Our target is a bleomycin resistance protein from Alphaproteobacteria, and we are following a 66-residue minibinder designed against it.

Here is the target sequence: MPAALVPELYVSELARSLAFYCDLAGFEIRYERRDEAFAYIGLGTAELMLEEPVGRTWLTAALDHPYGRGINLQISVPDAGRLYAVFCDAGATIVNALEEKSYTRRDDTVLVRQFVVADPDGYLLRFAQIISEHTS

And here is the starting binder: GEWEPLEGFEFFPVVRHALRELLFDIDEAEISWRRIPDSPLVELRVRYRDRTVTLVVPARFVGIPQ

Folding the sequences together gives this model.
């Protein structure tokens, strides 16, 4: 069964986006429809669709680059520090540098290591790793 | 390159779901595949009535050894 929510991101150039998501971020292609410039990708349980806005599109207005205005996607990863280094070495656009942040939940505190990177079209990805959980 | 028929196949759920969303009846479709050189991905060609769709999927999702 597919995930209950699968964002579909319009991208300006699918090959460039696949290099970002698959070669750098570690996503795997689940399937592509290359004649439609479409790919379905996953990283663990996180699933995304990437598609160039050709042919029939589902848009509220014309796309003006950069895309992704008003949204960011949080993606859980096992090692945020390693991934951060990969993006830095590749010269990716780091929007928020690697940080550790404590969050208070109902009855515990969670330490999270995270950063924010922009994809080639401006979609913001927050990659987050739970480092520890402490019950109060 | 050369297309080969895909017979006796089991599809991973994501591939089967993708075809169902496109209104393909997998049980009546003619399915062929071919290798993508130096890649764990293969091309899958699905013909159903007068429609054809080509997917690129991991070989293991359709039971093809890498």

The site centres on a target strand running from Glu28 to Arg33 and the loop that follows at Arg34. Nearby lie Phe38, Tyr40 and Met49, also in strands, and Pro2 and Ala3 near the amino terminus. The starting binder lays its third strand alongside the target's and rests its first helix against the neighbouring side chains.

Every structure and outcome you will meet is computed, from an assessment of the predicted interface, and none is measured. We compare each mutant with the parent sequence, meaning the best design up to that point.

## Mutant 1: Ala18

We begin in the binder's helix with Ala18 to Val, which is predicted to diminish binding. Alanine sits against target Tyr31, whereas with valine the binder cannot be placed reliably. The branched side chain may be too bulky, but we have no trustworthy structure to check that against. We keep alanine.

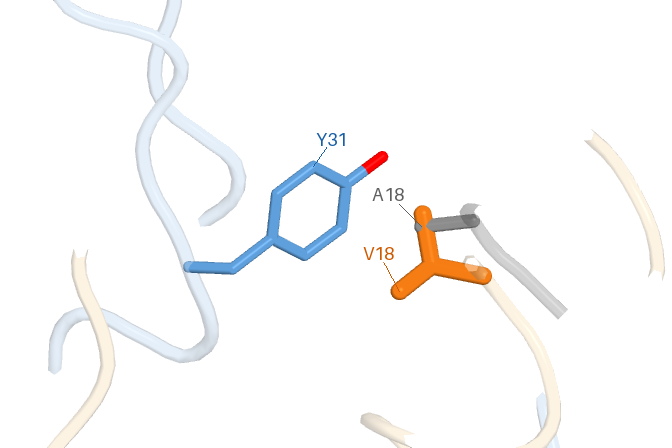
Ala18 to Val beside target Tyr31, with the old side chain in gray, the new one in orange and the target in blue. In every panel, a dashed line is a polar contact in that particular model; the text counts only contacts that most of the models share.

## Mutant 2: Val14 and Thr54

Val14 to Glu in the helix, with Thr54 to Asp in the third strand, is expected to leave affinity about the same. Valine contacts target Arg30, Tyr31 and Tyr40. Glutamate gives up the tyrosines but forms a salt bridge with Arg30, and binder His17 picks up Tyr40, so gains and losses may cancel. Position 54 only grazes the target either way. The parent sequence stands.

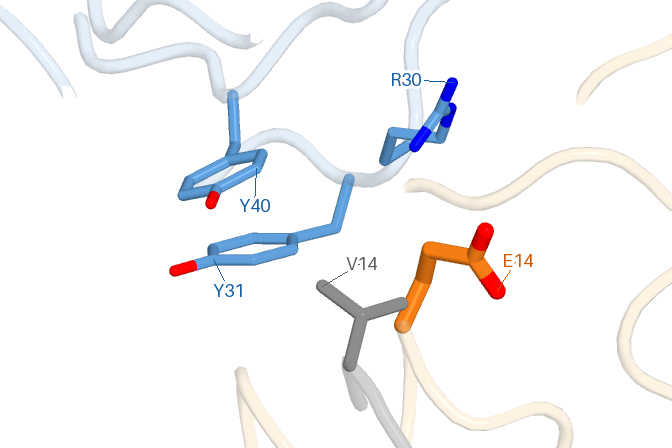
Val14 to Glu, shown with target Arg30, Tyr31 and Tyr40.

## Mutant 3: Thr54 and Val56

Now take Thr54 to Tyr and Val56 to Ile, both in the third strand. Together they are predicted to stabilize the complex. Where threonine hardly reaches the target, Tyr54 lies against target Arg34, and their backbones form a hydrogen bond. Ile56 keeps valine's backbone bond to target Glu32 and its contact with Arg34.

That target arginine also gains a salt bridge with binder Glu43, although the binder's own Arg34 now brings a like charge close. Extended strand pairing is a plausible explanation, but we cannot credit either mutation alone. Both go forward.

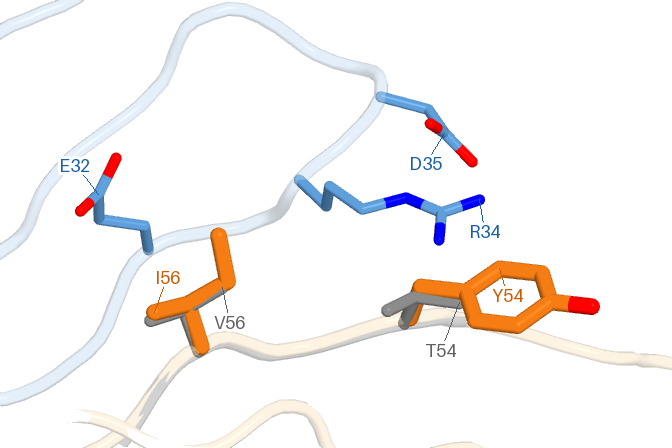
Thr54 to Tyr and Val56 to Ile, opposite target Glu32, Arg34 and Asp35.

## Mutant 4: Leu41 and Val57

Combining Leu41 to Arg in the second strand with Val57 to Leu in the third is expected to enhance affinity. Leu41 only brushes target Ile29 and Glu32, while the longer, positively charged arginine makes a salt bridge to Glu32. Position 57 stays on target Tyr31, and binder Leu55 joins it there, though binder Val14 loses target Tyr40. The new charge pair is a tempting explanation, but this mutant doesn't isolate it. Both mutations enter the parent sequence.

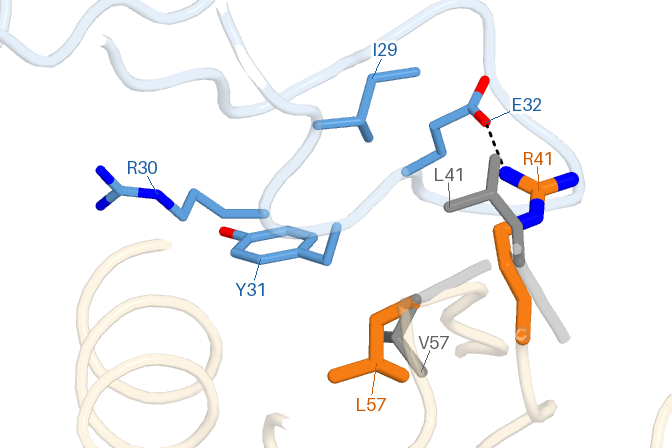
Leu41 to Arg and Val57 to Leu, with target Ile29, Arg30, Tyr31 and Glu32.

## Mutant 5: His17

Back in the helix, His17 to Val is predicted to boost binding. In the current parent sequence, histidine hydrogen bonds to target Tyr31 and also touches Tyr40 and Met49. Valine retains only Tyr40.

So why would that help? Look at its neighbours. Binder Glu21 takes over the hydrogen bond to Tyr31 and meets target Phe38, while binder Arg20 bonds to the backbone of target Ala3. The smaller residue seems to let the rest of the helix settle in. We carry Val17 forward.

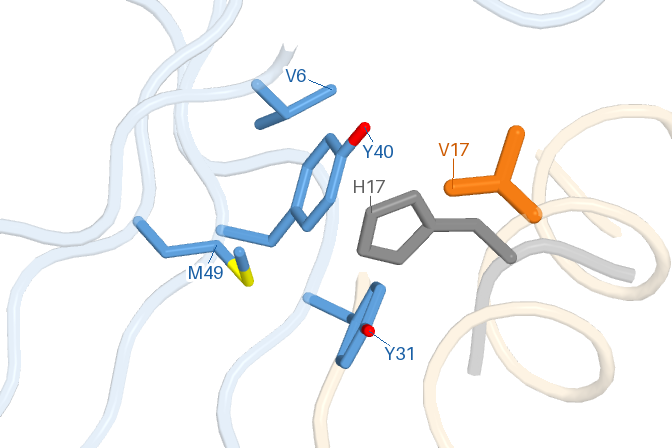
His17 to Val among target Val6, Tyr31, Tyr40 and Met49.

## Mutant 6: Ala18 and Ile56

Here we pair Ala18 to Glu in the helix with Ile56 to Val in the third strand, and affinity is expected to fall sharply. Glu18 looks attractive, with a hydrogen bond to target Tyr31 and a salt bridge to Arg33. But binder Glu21 loses its bond to Tyr31 and its contact with target Phe38, and binder Arg20 leaves target Pro2. Position 56 keeps its contacts, so I suspect Glu18 disturbs the helix's fit, though valine may contribute. Neither mutation is kept.

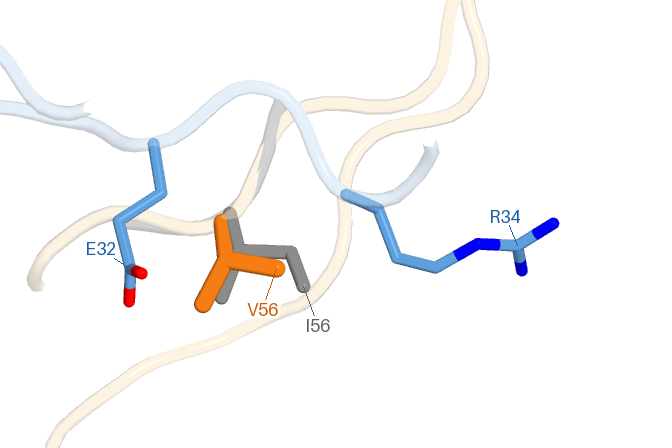
Ile56 to Val next to target Glu32 and Arg34.

## Mutant 7: Glu21 and Arg34

Glu21 to Val in the helix, together with Arg34 to Leu in the binder's first strand, is predicted to destabilize the complex severely. Glu21 hydrogen bonds to target Tyr31, pairs with Arg33, and leans on Phe38 and Met49. Valine, short and nonpolar, makes no lasting contact, and binder Val17 and Arg20 lose their former partners too. Leu34 removes the like charge near target Arg34, but any relief is apparently outweighed. We stay with the parent sequence.

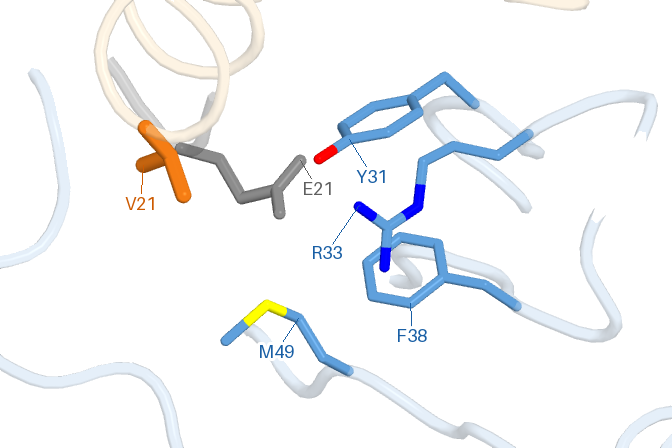
Glu21 to Val, with target Tyr31, Arg33, Phe38 and Met49.

## Mutant 8: Leu57

Leu57 to Val restores the starting residue in the third strand, and predicted binding is essentially unchanged. Either hydrophobic side chain rests on target Tyr31. This suggests that Arg41 is the useful part of mutant 4, although the helix has changed since. Leucine stays.

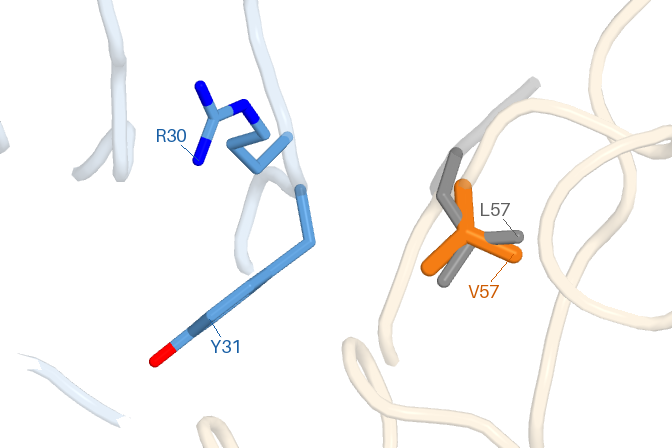
Leu57 to Val near target Arg30 and Tyr31.

## Mutant 9: Val17 and Phe61

Next come Val17 to Tyr in the helix and Phe61 to Asp in the loop after the third strand. The pair is expected to reduce affinity greatly. Tyr17 adds a hydrogen bond to target Tyr40 and touches Pro2, yet binder Arg20 loses its bond to target Ala3, and binder Glu21 leaves target Phe38. As with histidine, a ring here may hold its neighbours away.

Meanwhile, Phe61 lies across target Glu28 and Arg30, and aspartate engages neither, despite the arginine's opposite charge. Either mutation could be responsible, and both are dropped.

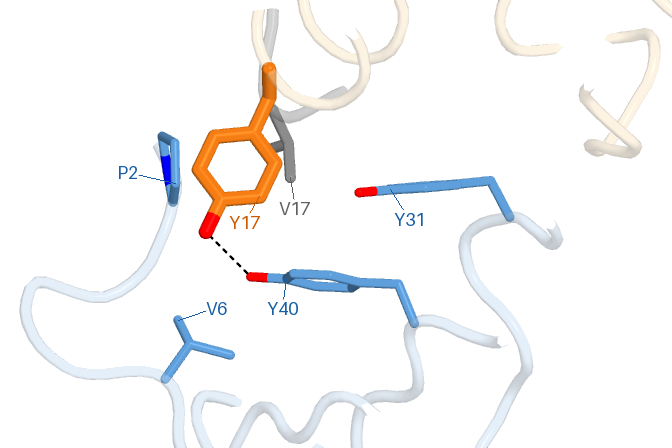
Val17 to Tyr, shown with target Pro2, Val6, Tyr31 and Tyr40.

## Mutant 10: Ile56 and Phe61

With Ile56 to Glu in the strand and Phe61 to Asn in the loop, binding is predicted to diminish steeply. Glu56 preserves the backbone bond to target Glu32 and even adds a salt bridge to target Arg34. Asn61, however, only skims the surface, and binder Arg60 loses its salt bridge to target Glu28. We might infer that the loop needs the phenyl ring as an anchor, though losing isoleucine could matter too. The parent sequence is retained.

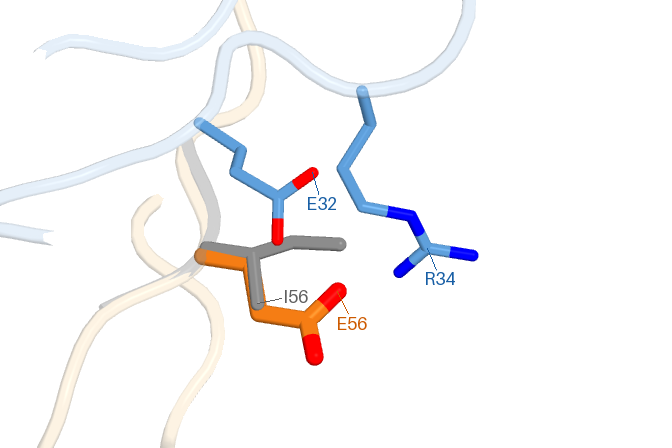
Ile56 to Glu beside target Glu32 and Arg34.

## Mutant 11: Arg20

Arg20 to His, in the helix, is expected to make little difference to affinity. Histidine still touches target Pro2 but lacks arginine's hydrogen bond to the Ala3 backbone, so that bond seems dispensable on its own. We continue with arginine.

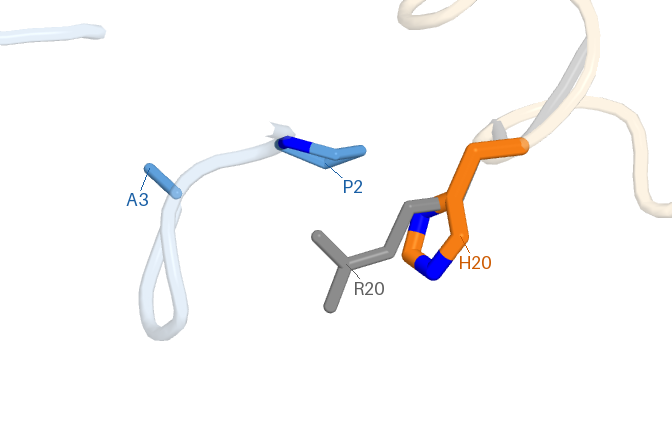
Arg20 to His, with target Pro2 and Ala3.

## Mutant 12: Ala18

The helix mutation Ala18 to Leu is predicted to destabilize the complex greatly. Although larger, leucine makes only glancing contact with target Tyr31, and binder Phe61 slips off target Glu28. Taken with the valine and glutamate mutants, this suggests a space where a methyl group fits and anything bigger shifts the binder. Alanine remains.

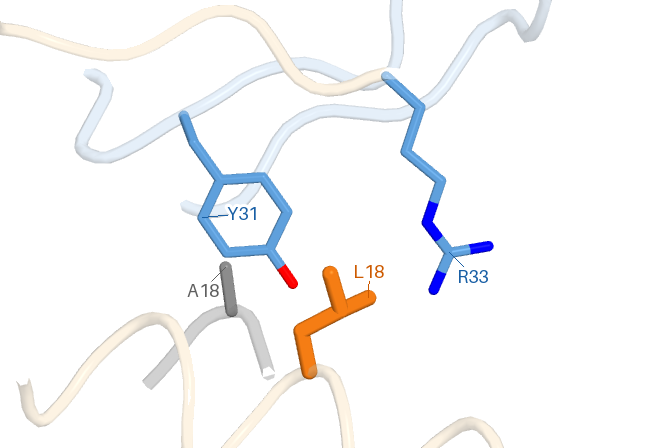
Ala18 to Leu near target Tyr31 and Arg33.

## Mutant 13: Glu7

Glu7 to Pro, in an early binder loop, leaves the predicted stability of the complex about level. Neither residue has a persistent contact with the target. Binder Arg20 loses its bond to target Ala3, again with no evident cost. The proline isn't adopted.

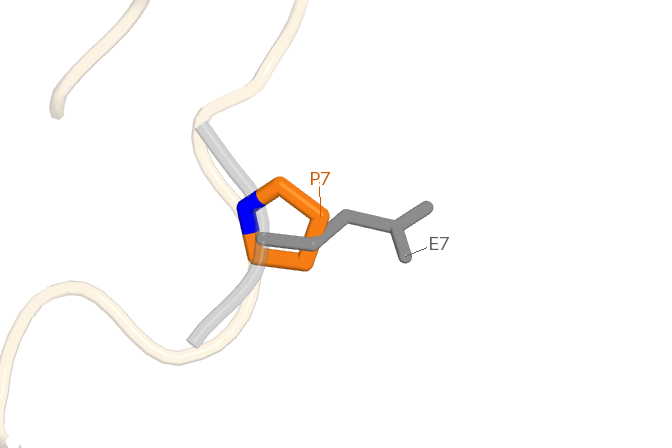
Glu7 to Pro, with no target residue near enough to draw.

## Mutant 14: Tyr54 and Phe61

Consider Tyr54 to Arg in the strand with Phe61 to Lys in the loop, a combination expected to reduce affinity. Arg54 keeps the backbone bond to target Arg34, but replaces tyrosine's packing with a nearby positive charge. Lys61 scarcely reaches target Glu28 and leaves Arg30 uncovered. Repulsion and lost aromatic packing may both count, despite a new contact between binder Leu22 and target Arg33. We keep both aromatic residues.

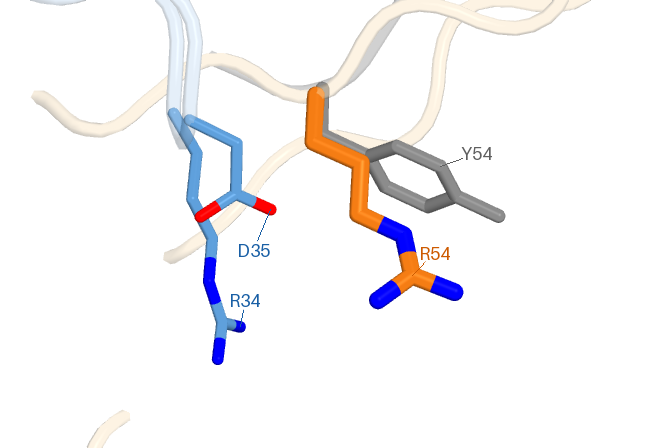
Tyr54 to Arg alongside target Arg34 and Asp35.

## Mutant 15: Glu43 and Leu55

Glu43 to Lys in the second strand, plus Leu55 to Met in the third, is predicted to diminish binding drastically. Reversing the charge at 43 removes the salt bridge to target Arg34, and binder Tyr54 loses both its packing and its backbone bond there. Met55 holds target Tyr31 but lets go of Arg33. This end of the strand pairing appears to come loose, and neither mutation goes forward.

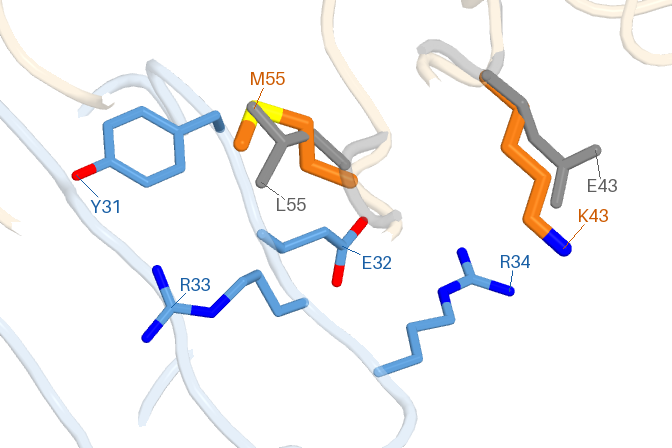
Glu43 to Lys and Leu55 to Met, with target Tyr31, Glu32, Arg33 and Arg34.

## Mutant 16: Leu55

What about Leu55 to Met alone? It is predicted to destabilize the complex, though less than the pair does. The contact with target Arg33 again disappears, so branched leucine seems better shaped to span Tyr31 and Arg33. The comparison also points to Glu43 to Lys as the additional cost in mutant 15. Leucine is kept.

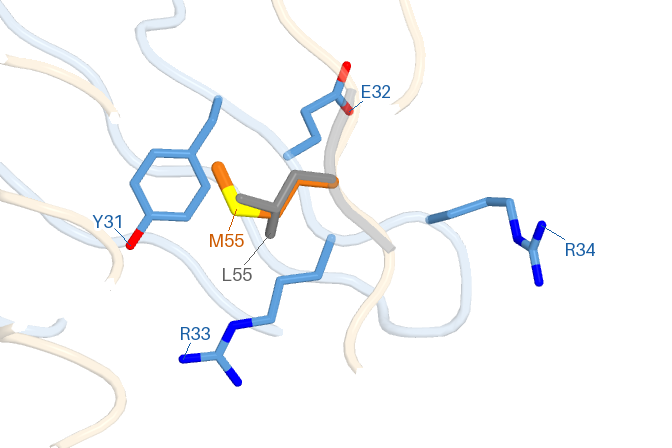
Leu55 to Met, opposite target Tyr31, Glu32, Arg33 and Arg34.

## Mutant 17: Glu21 and Leu22

In the helix, Glu21 to Phe with Leu22 to Ala is expected to reduce affinity by a wide margin. Phenylalanine finds hydrophobic company in target Val6, Tyr40 and Met49, but cannot supply glutamate's hydrogen bond to Tyr31 or salt bridge to Arg33. Position 22 is marginal to the interface either way, so the lost polar contacts are the likelier cause, though they aren't tested alone. The parent sequence stands.

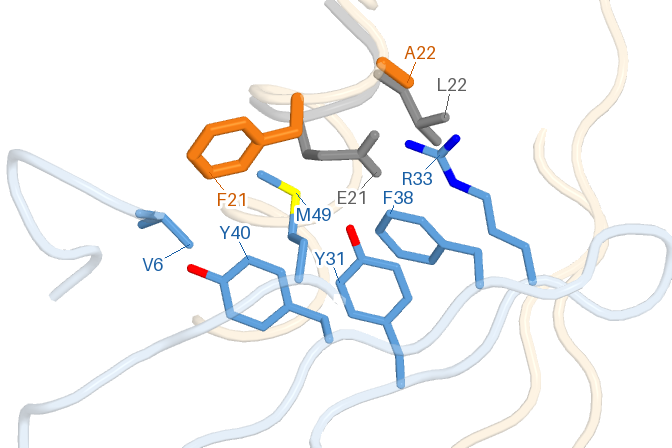
Glu21 to Phe and Leu22 to Ala, with target Val6, Tyr31, Arg33, Phe38, Tyr40 and Met49.

## What the target asks of a binder

Our best design is mutant 5, which is predicted to bind far better than the start, with a confidently modelled interface. It carries His17 to Val, Leu41 to Arg, Thr54 to Tyr, Val56 to Ile and Val57 to Leu.

Here is its sequence: GEWEPLEGFEFFPVVRVALRELLFDIDEAEISWRRIPDSPRVELRVRYRDRTVYLILPARFVGIPQ

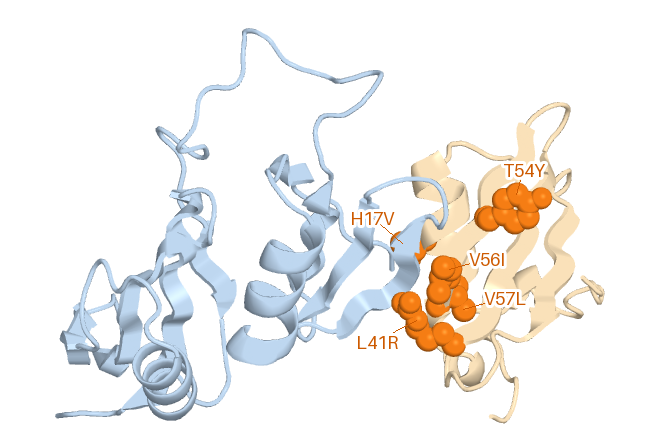
The whole final complex, with the target in pale blue, the binder in pale orange and side chains that differ from the start as orange spheres.

The predictions favor a binder strand paired with the target backbone at Glu32 and Arg34. Along that binder strand, they favor tyrosine at 54 together with isoleucine at 56, leucine at 55, and either leucine or valine at 57. Complementary charges support it, with binder Arg41 facing target Glu32 and binder Glu43 facing target Arg34.

In the binder's helix, they favor a compact hydrophobic residue at 17, alanine at 18, and glutamate at 21 to engage target Tyr31 and Arg33. In the loop, they favor phenylalanine at 61, although it, like Glu21, is only ever replaced alongside another mutation. Binder positions 7 and 20 tolerate the changes tried.

What they argue against is bulk at 17 or 18, a nonpolar residue at 21, a polar one at 61, and added positive charge near target Arg34. And in these models, a new salt bridge or hydrogen bond is no assurance of tighter binding when established contacts are lost along the way.